# Tuning an antibody against WcvA

The target is WcvA, a protein from Gammaproteobacteria, and the sequence used here may be just one domain of it.

Target sequence: MKYLVTGVAGFIGSQVVARLCALGHQVIGIDNLNDYYDVNLKLARLDEINPLTTFQFIEMEVLLHYLKSNNLIKLYT

Starting antibody Fv: VH: EVQLVESGGVLVKPGGSLKLSCAASGFTSSAGFDSWVRQTPEKRLEWVATISYSSSYIYYTDDVKGRFTVSRDNARNNLFLQMSHLRSEDTGIYYCSRFDYRSSKFFWGRGTTLTVSS VL: DIQMTQSPTSLSVSVGETVTITCRISENLPFTLAWYQQKEGKSPQLLVYAFSFLADGVPSRFSGSGSGTQYSLKINSLQSEDFGNYYCQHYKGFSLTFGGGTKVEIK

Folding the sequences together gives this model.
């Protein structure tokens, strides 16, 4: 099953990604990497989830194109 | 504007050592993982090494393990490749590359040429 | 390990022709697939990322497409500045893989 997860560089989002990938699901993730927060923590979390074999981190424009081309994405935050 | 500039490539004898540097500029932050990629004289592109943003994850292609060490300095936006026990097969153009998490794409430097020859 | 096969190895074509280069990967990871152009004496230049997105400044005669394990770069109405080498590139986690390259040369 394919999932879309927002806020994947956040504390909760990164744990959701790790859990869904461990269950064998494909996960597409986005995060705005906001400079108002400690972006270094967000980037360290991306380091941890990026090697997960069914996870792909993408930007919003890629997401919008993907949604037009494909019909089955489940949103989580 | 985003730039990656490699330096340090020279002619080195087999068995020698060399350190390559890569200076990054124009990135909003050093937000990404950094790689060294080499191009052989036959024009093949070969991945050499990657270091994650936090330096907690470091990976090498098999034939350079134990000989090459990649490192990064996020405060200065520098990437390094320390090479030892160089072989003629290491000859090529060495590029640094950054996968920028924000844009989800790779940026490349201009390359620096390493020649390993007697 | 990701297996990656790029074809053809070379093309001999005239200005104005349409060119298609194909890259087959062993896994279905489309958002990690990119295409590069390399002209003589230059570094690789990004053409397409996330399999179908044109990089900034790339002419619209270039397009990327594909699904599953097969991806293509298409050059409509090839121009004289388009001759050179083309590479597909994929990454999984922190490992990068490149296609063997396609030389596009004047007929």
């Amino acid at each position: 099953m394919k999932y879309l997860v927002t806020g994947v560089a956040g504390f909760i989002g990164s744990q959701v990604v790790a859990r869904l990938c461990a269950l064998g699901h494909q996960v597409i993730g986005i995060d705005n990497l906001n400079d108002y927060y400690d972006v270094n923590l967000k980037l360290a979390r991306l380091d941890e989830i990026n090697p997960l074999t069914t996870f792909q981190f993408i930007e919003m424009e890629v997401l919008l194109h993907y949604l037009k081309s494909n019909n089955l994405i489940k949103l989580y935050t | 504007e985003v730039q990656l500039v490699e330096s340090g490539g020279v002619l080195v004898k087999p068995g020698g050592s060399l350190k390559l540097s890569c200076a990054a500029s124009g990135f909003t932050s050093s937000a990404g993982f950094d790689s060294w990629v080499r191009q052989t004289p036959e024009k093949r592109l070969e991945w050499v090494a990657t270091i994650s943003y936090s330096s907690s994850y470091i990976y090498y292609t098999d034939d350079v393990k134990g000989r090459f060490t990649v490192s990064r300095d996020n405060a200065r936006n520098n990437l390094f490749l320390q090479m030892s026990h160089l072989r003629s097969e290491d000859t090529g153009i060495y590029y640094c590359s950054r996968f920028d998490y924000r844009s989800s794409k790779f940026f490349w430097g201009r390359g620096t040429t390493l020649t390993v020859s007697s | 390990d990701i297996q990656m096969t790029q074809s053809p190895t070379s093309l001999s074509v005239s200005v104005g022709e349409t060119v298609t280069i194909t890259c087959r990967i062993s896994e279905n990871l489309p958002f990690t697939l990119a295409w590069y152009q390399q002209k003589e004496g230059k570094s690789p230049q990004l053409l397409v990322y996330a399999f179908s997105f044109l990089a900034d400044g790339v002419p619209s005669r270039f397009s990327g497409s594909g699904s599953g394990t097969q991806y293509s770069l298409k050059i409509n109405s090839l121009q004289s500045e388009d001759f050179g080498n083309y590479y597909c590139q994929h990454y999984k986690g922190f490992s990068l893989t490149f296609g063997g390259g396609t030389k596009v040369e004047i007929k």

The site spans a helical stretch around L43 and D47, a loop through P51 and T53, a strand from F55 to E59, and a helix carrying V62, H65 and Y66. Antibody residues take H: or L: for the heavy or light chain, each numbered sequentially, while target residues have no prefix. Every structure and binding outcome here is a computed prediction, with no experiment behind it.

Each round mutates the parent sequence, meaning the best design so far, and is compared with it.

1. Is L:Y91L/L:G93H a help, a hindrance or neither? In CDR-L3, L:Y91 grazes F57 and the backbone of L:G93 hydrogen-bonds to N50. The prediction is a hindrance, and the parent stays. No reliable binding pose emerges. Histidine may crowd a spot suited to glycine, or the loop may need the tyrosine's support.

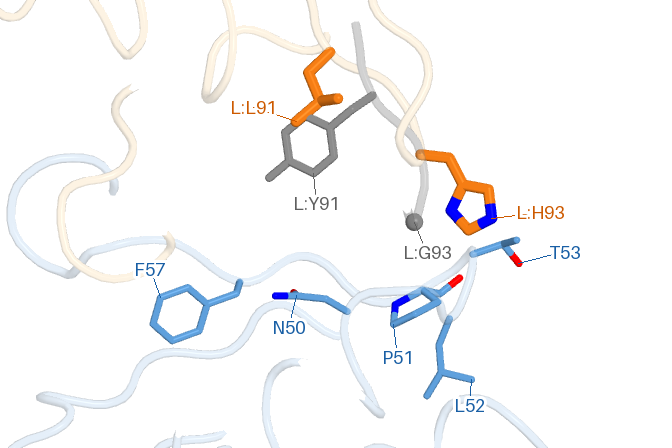
L:G93H and L:Y91L near N50, P51 and F57, with old side chains gray, new ones orange and target residues blue. The close-ups each come from a single predicted structure, whose polar contacts are dashed; only those that persist from model to model count as bonds in the text.

2. Does H:Y53F/L:L29F strengthen the antibody's hold? H:Y53 in CDR-H2 hydrogen-bonds to N40, leans on L43 and makes a backbone bond to D47, while L:L29 in CDR-L1 rests against Q56. Yes, predicted binding strengthens, and both mutations carry forward. H:F53 trades the N40 bond for packing and keeps its other contacts. L:F29 stays on Q56, joined by L:T32. Better surface coverage may outweigh the lost hydrogen bonds, including that from H:Y101 to D47.

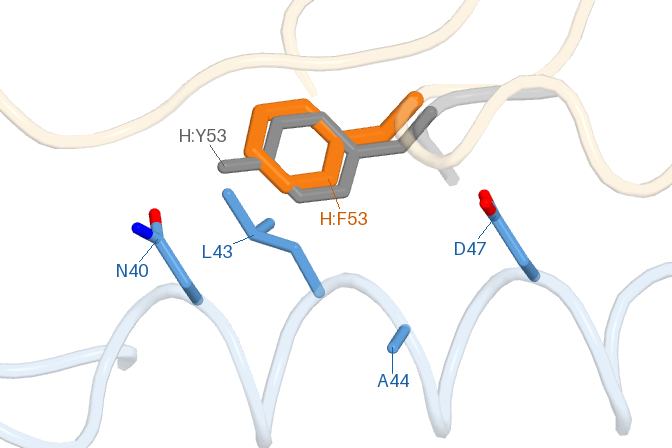
H:Y53F beside N40, L43 and D47.

3. Does L:F29L/L:F94G make a better binder? L:F29 lies against Q56, and L:F94 in CDR-L3 covers D47, N50 and P51. No, it is predicted to be worse, with no dependable pose. Leucine at L:29 was workable in the starting design, so removing the ring at L:94 is the likelier cause.

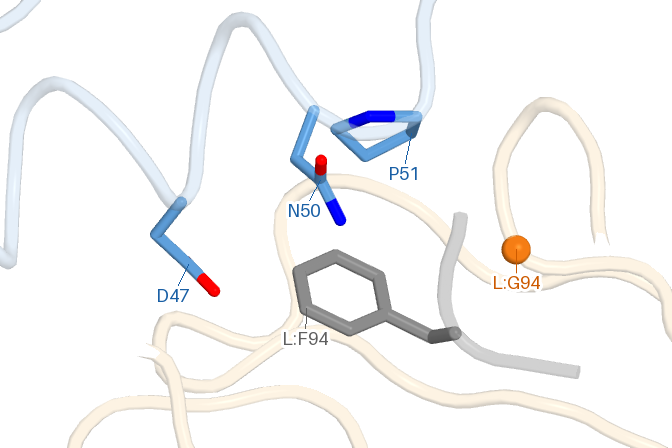
L:F94G beside D47, N50 and P51.

4. How does predicted affinity change with H:S52R/L:K92Q? H:S52 sits against D47 and hydrogen-bonds to it, while L:K92 lies along T53 and bonds to its backbone. It falls sharply, and the model cannot place the antibody with confidence. Arginine could pair with aspartate in principle, but may be too bulky here, and glutamine may not replace the lysine's contacts.

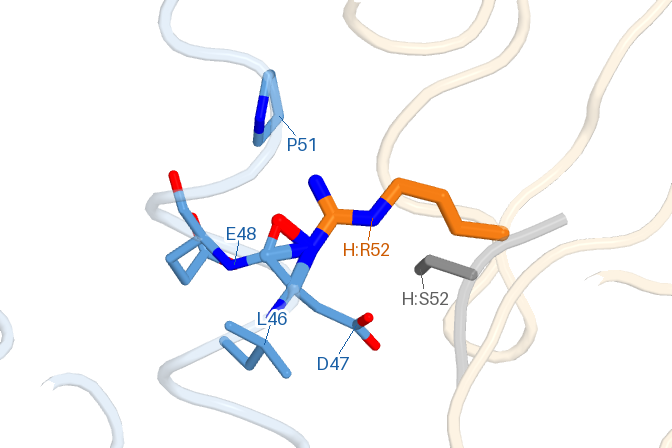
H:S52R near D47, E48 and P51.

5. What does L:F29M/L:G93Y do to the strength of the complex? The original residues meet Q56 and, through the glycine backbone, N50. It weakens the modelled complex and leaves the pose uncertain. As in round 1, a large side chain at L:93 may not fit, though the ring at L:29 is also gone.

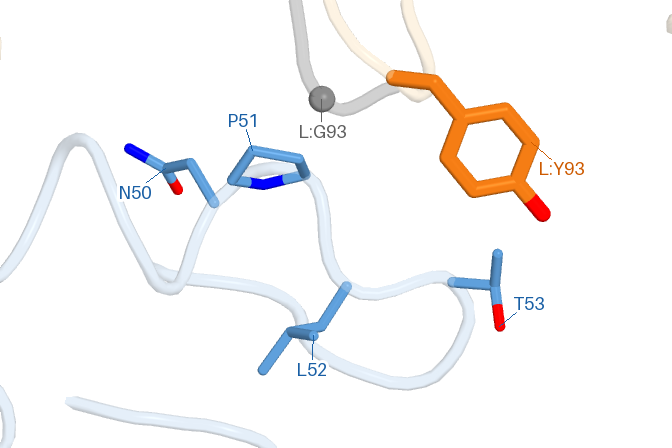
L:G93Y near N50, P51 and T53.

6. What is the outlook for complex formation with H:S55P/L:G93Y? H:S55 only brushes D47, and L:G93 has its backbone bond to N50. Complex formation is predicted to be strongly disfavoured, again without a credible pose. The drop exceeds that of round 5, so proline may be distorting CDR-H2 on top of any crowding at L:93.

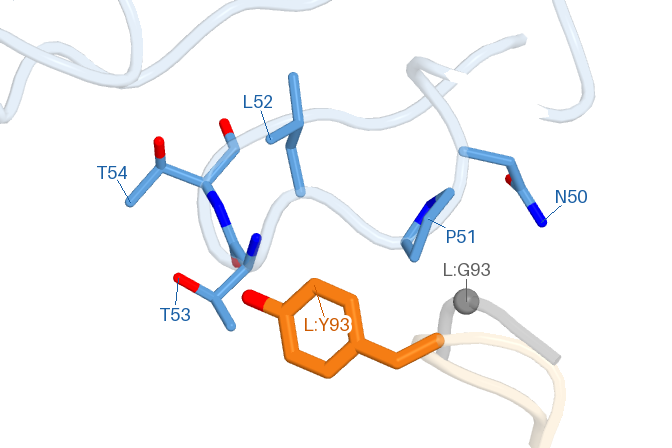
L:G93Y laid onto the parent's pose, near N50, P51 and T53.

7. What is the verdict on L:F53I/L:F94Y? L:F53 in CDR-L2 touches E61, V62 and H65, while L:F94 covers D47, N50 and P51. It is predicted to neither help nor hinder, so the parent stays. L:I53 keeps V62 and H65, and L:Y94 keeps N50 and P51 while bonding to the D47 backbone. That gain may offset the loss of the L:G93 bond to N50 and the L:A50 contact with V62.

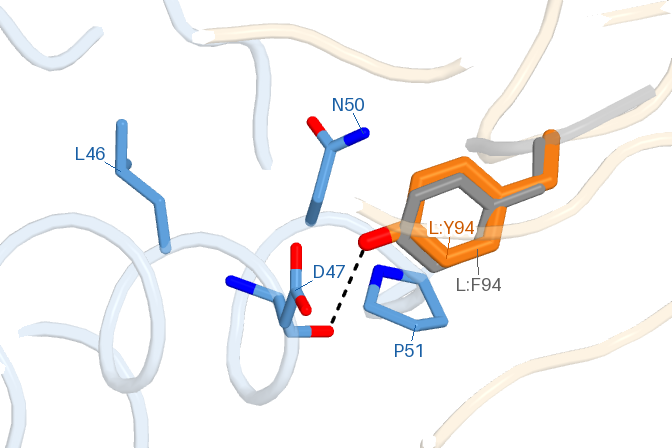
L:F94Y beside D47, N50 and P51.

8. Does H:F53R/L:F53W tighten binding? H:F53 rests on N40 and L43 with a backbone bond to D47, and L:F53 spans E61, V62 and H65. No, predicted binding stays roughly where it is, and neither mutation is kept. H:R53 bonds to N40 and still meets L43, while L:W53 retains only H65. D47 loses its bonds to H:53, H:S52 and H:S54 but regains H:Y101, suggesting that its partners can be exchanged.

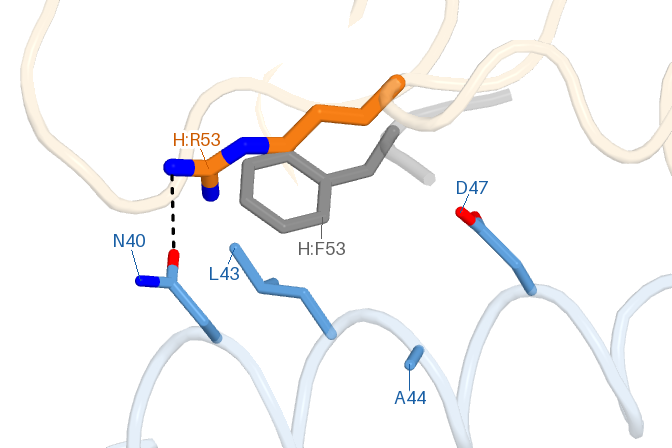
H:F53R beside N40, L43 and D47.

9. Is the antibody a better binder with H:Y57E/L:Y49D? H:Y57 in CDR-H2 lies over D47 and E48, and the framework residue L:Y49 skims V62. No, the prediction is worse, and no trustworthy pose appears. Glutamate would put negative charge beside two acidic residues, and aspartate is a poor match for valine, so either could be responsible.

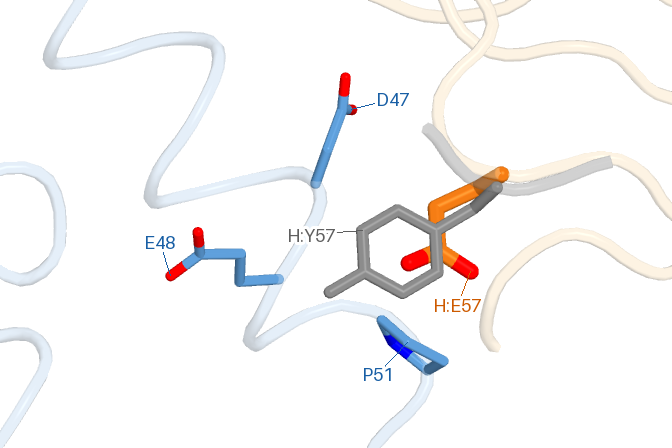
H:Y57E near D47, E48 and P51.

10. Which way does predicted affinity move with L:A50V/L:F53L? Both CDR-L2 residues touch V62, and L:F53 also reaches E61 and H65. It rises, and this becomes the parent sequence. L:V50 lightly touches I58, V62 and Y66, while L:L53 settles against H65 and Y66. The aliphatic pair may fit this helix better, even though H:S104 loses its bond to the E59 backbone and L:T32 slips from Q56.

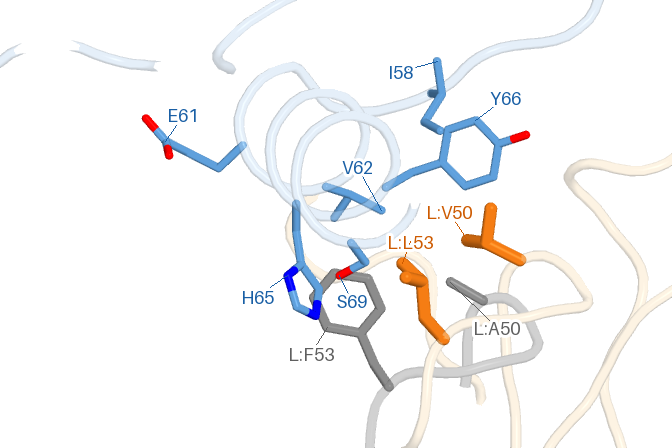
L:F53L and L:A50V near I58, V62, H65 and Y66.

11. How does H:F53Y/L:Y49P affect the strength of the complex? H:F53 contacts N40, L43 and D47, while L:Y49 grazes V62 and H65. The modelled complex weakens. H:Y53 recovers the N40 bond, but L:P49 makes no lasting contact and L:L53 leaves Y66. Despite gains nearby at V62 and H65, a framework proline may unsettle CDR-L2.

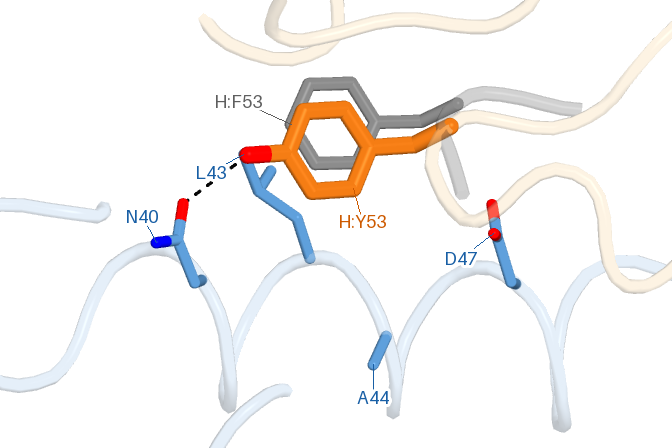
H:F53Y beside N40, L43 and D47.

12. What should we expect for complex formation from H:F53Y/H:S54D? H:F53 again meets N40, L43 and D47, and H:S54 bonds to D47 through both backbone and side chain. It is predicted to be essentially unaffected, and the parent stands. H:Y53 now only brushes D47, and H:D54 puts a like charge beside it. These contacts do not explain why the result holds up.

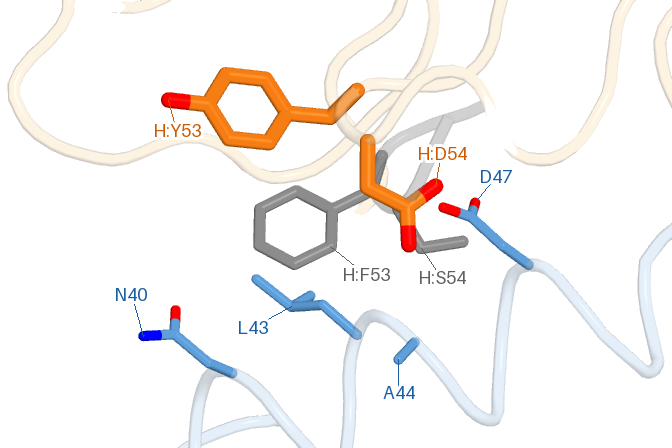
H:F53Y and H:S54D near N40, L43 and D47.

13. Does L:S52N/L:F94M help, hinder or do neither? L:S52 makes glancing contact with Y66 and N70, and L:F94 covers D47, N50 and P51. It hinders predicted binding. L:N52 bonds to N70, but L:M94 gives up D47, the L:G93 bond to N50 disappears, and H:Y101 leaves F57. Fresh contacts at P51 and E59 apparently do not compensate. Alongside rounds 3 and 7, this suggests L:94 prefers an aromatic ring.

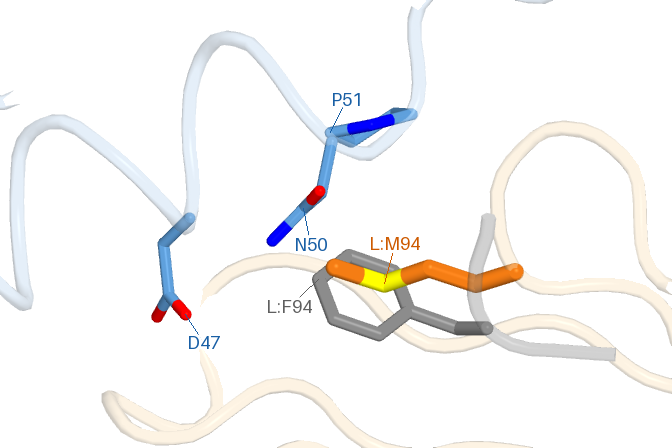
L:F94M beside D47, N50 and P51.

14. Does H:S54Y/L:Y49Q give a firmer hold? H:S54 hydrogen-bonds to D47, and L:Y49 skims V62 and H65. No, predicted binding gets weaker. H:Y54 switches to N40, L:Q49 only grazes V62, and L:L53 loses Y66. Since round 12 tolerates losing the serine, suspicion leans toward L:49, though tyrosine's bulk at H:54 could also matter.

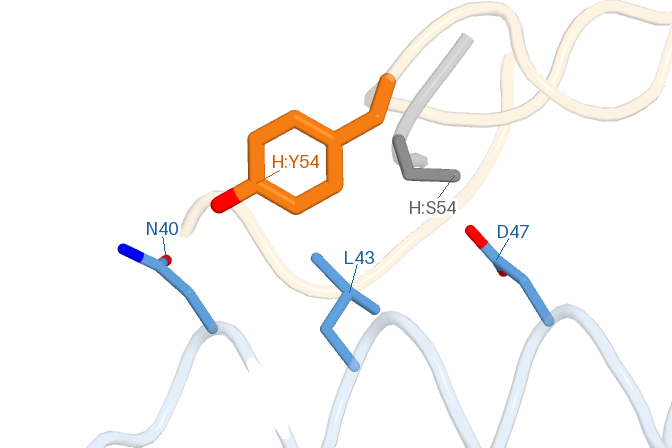
H:S54Y near N40, L43 and D47.

15. Does H:F33Y/H:R102K improve the binder? H:F33 in CDR-H1 brushes N50, while H:R102 in CDR-H3 lies against L33 and bonds to its backbone. Yes, it is predicted to, and both mutations carry forward. H:Y33 still only brushes N50, but H:K102 forms a salt bridge with E59 and bonds to N34 and the N32 backbone. The charge pairing is a plausible explanation, although lysine is not tested alone.

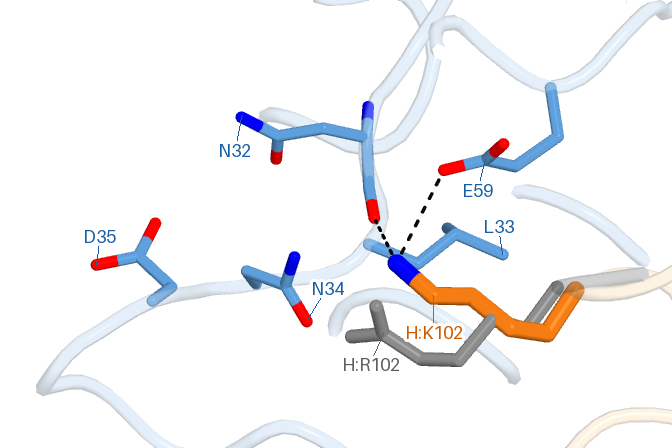
H:R102K among N32, L33, N34 and E59.

16. What happens to predicted affinity with H:S104H/L:T32N? H:S104 in CDR-H3 rests against V62, and L:T32 in CDR-L1 grazes Q56. It rises, and both mutations are kept. H:H104 covers I58 as well as V62, and L:N32 lightly touches Q56 and F57. L:V50 also closes on I58, and L:F29 reaches T54. Fuller packing along the strand probably accounts for the gain.

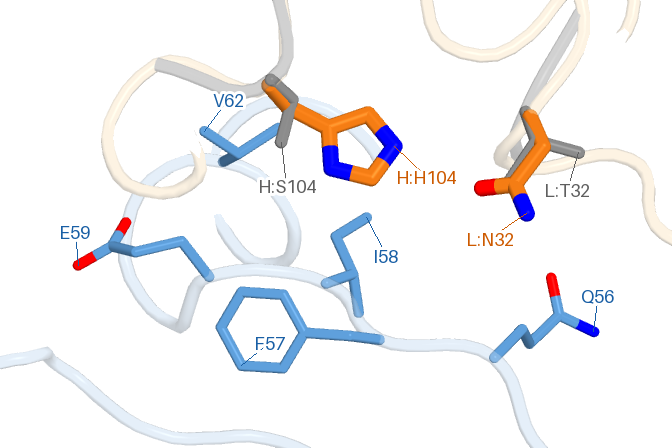
H:S104H and L:T32N near Q56, F57, I58 and V62.

The round 16 design is the best overall. Its predicted binding is far better than the starting design's, with moderate confidence in the modelled interface. It carries H:F33Y/H:Y53F/H:R102K/H:S104H and L:L29F/L:T32N/L:A50V/L:F53L.

Final sequence: VH: EVQLVESGGVLVKPGGSLKLSCAASGFTSSAGYDSWVRQTPEKRLEWVATISFSSSYIYYTDDVKGRFTVSRDNARNNLFLQMSHLRSEDTGIYYCSRFDYKSHKFFWGRGTTLTVSS VL: DIQMTQSPTSLSVSVGETVTITCRISENFPFNLAWYQQKEGKSPQLLVYVFSLLADGVPSRFSGSGSGTQYSLKINSLQSEDFGNYYCQHYKGFSLTFGGGTKVEIK

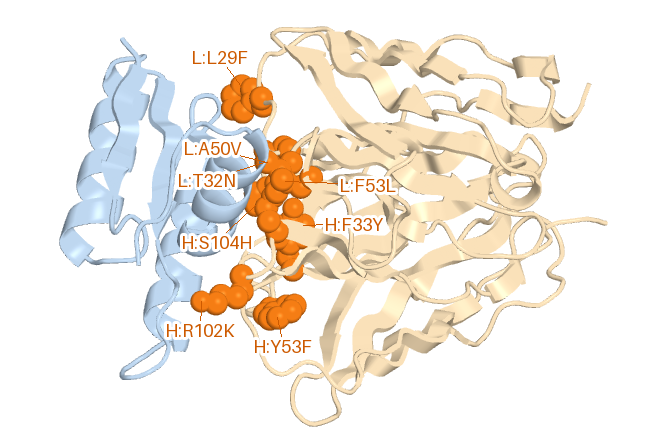
The final complex, with the target pale blue, the antibody pale orange and side chains that differ from the start as orange spheres.

What does WcvA want from a binder? The predictions favor broad coverage of the surface around I58 and Y66, with aliphatic side chains at L:50 and L:53, histidine at H:104, and phenylalanine at L:31 and L:51. L:F29 extends that coverage to T54 and Q56. Around D47 they favor aromatic rings: H:Y57 over D47 and E48, L:F94 over D47, N50 and P51, and H:Y101 against L43, L46 and F57, with hydrogen bonds to D47 and N50. Lysine suits H:102, where it pairs with E59, and L:92, where it bonds to the T53 backbone. H:101, L:31 and L:51 are never varied, so their case rests on contacts alone.

The predictions argue against bulky replacements for L:G93, losing the ring at L:94 or L:49, arginine at H:52, proline at H:55 and an acid at H:57. Because mutations always come in pairs, these preferences are inferences about any single position.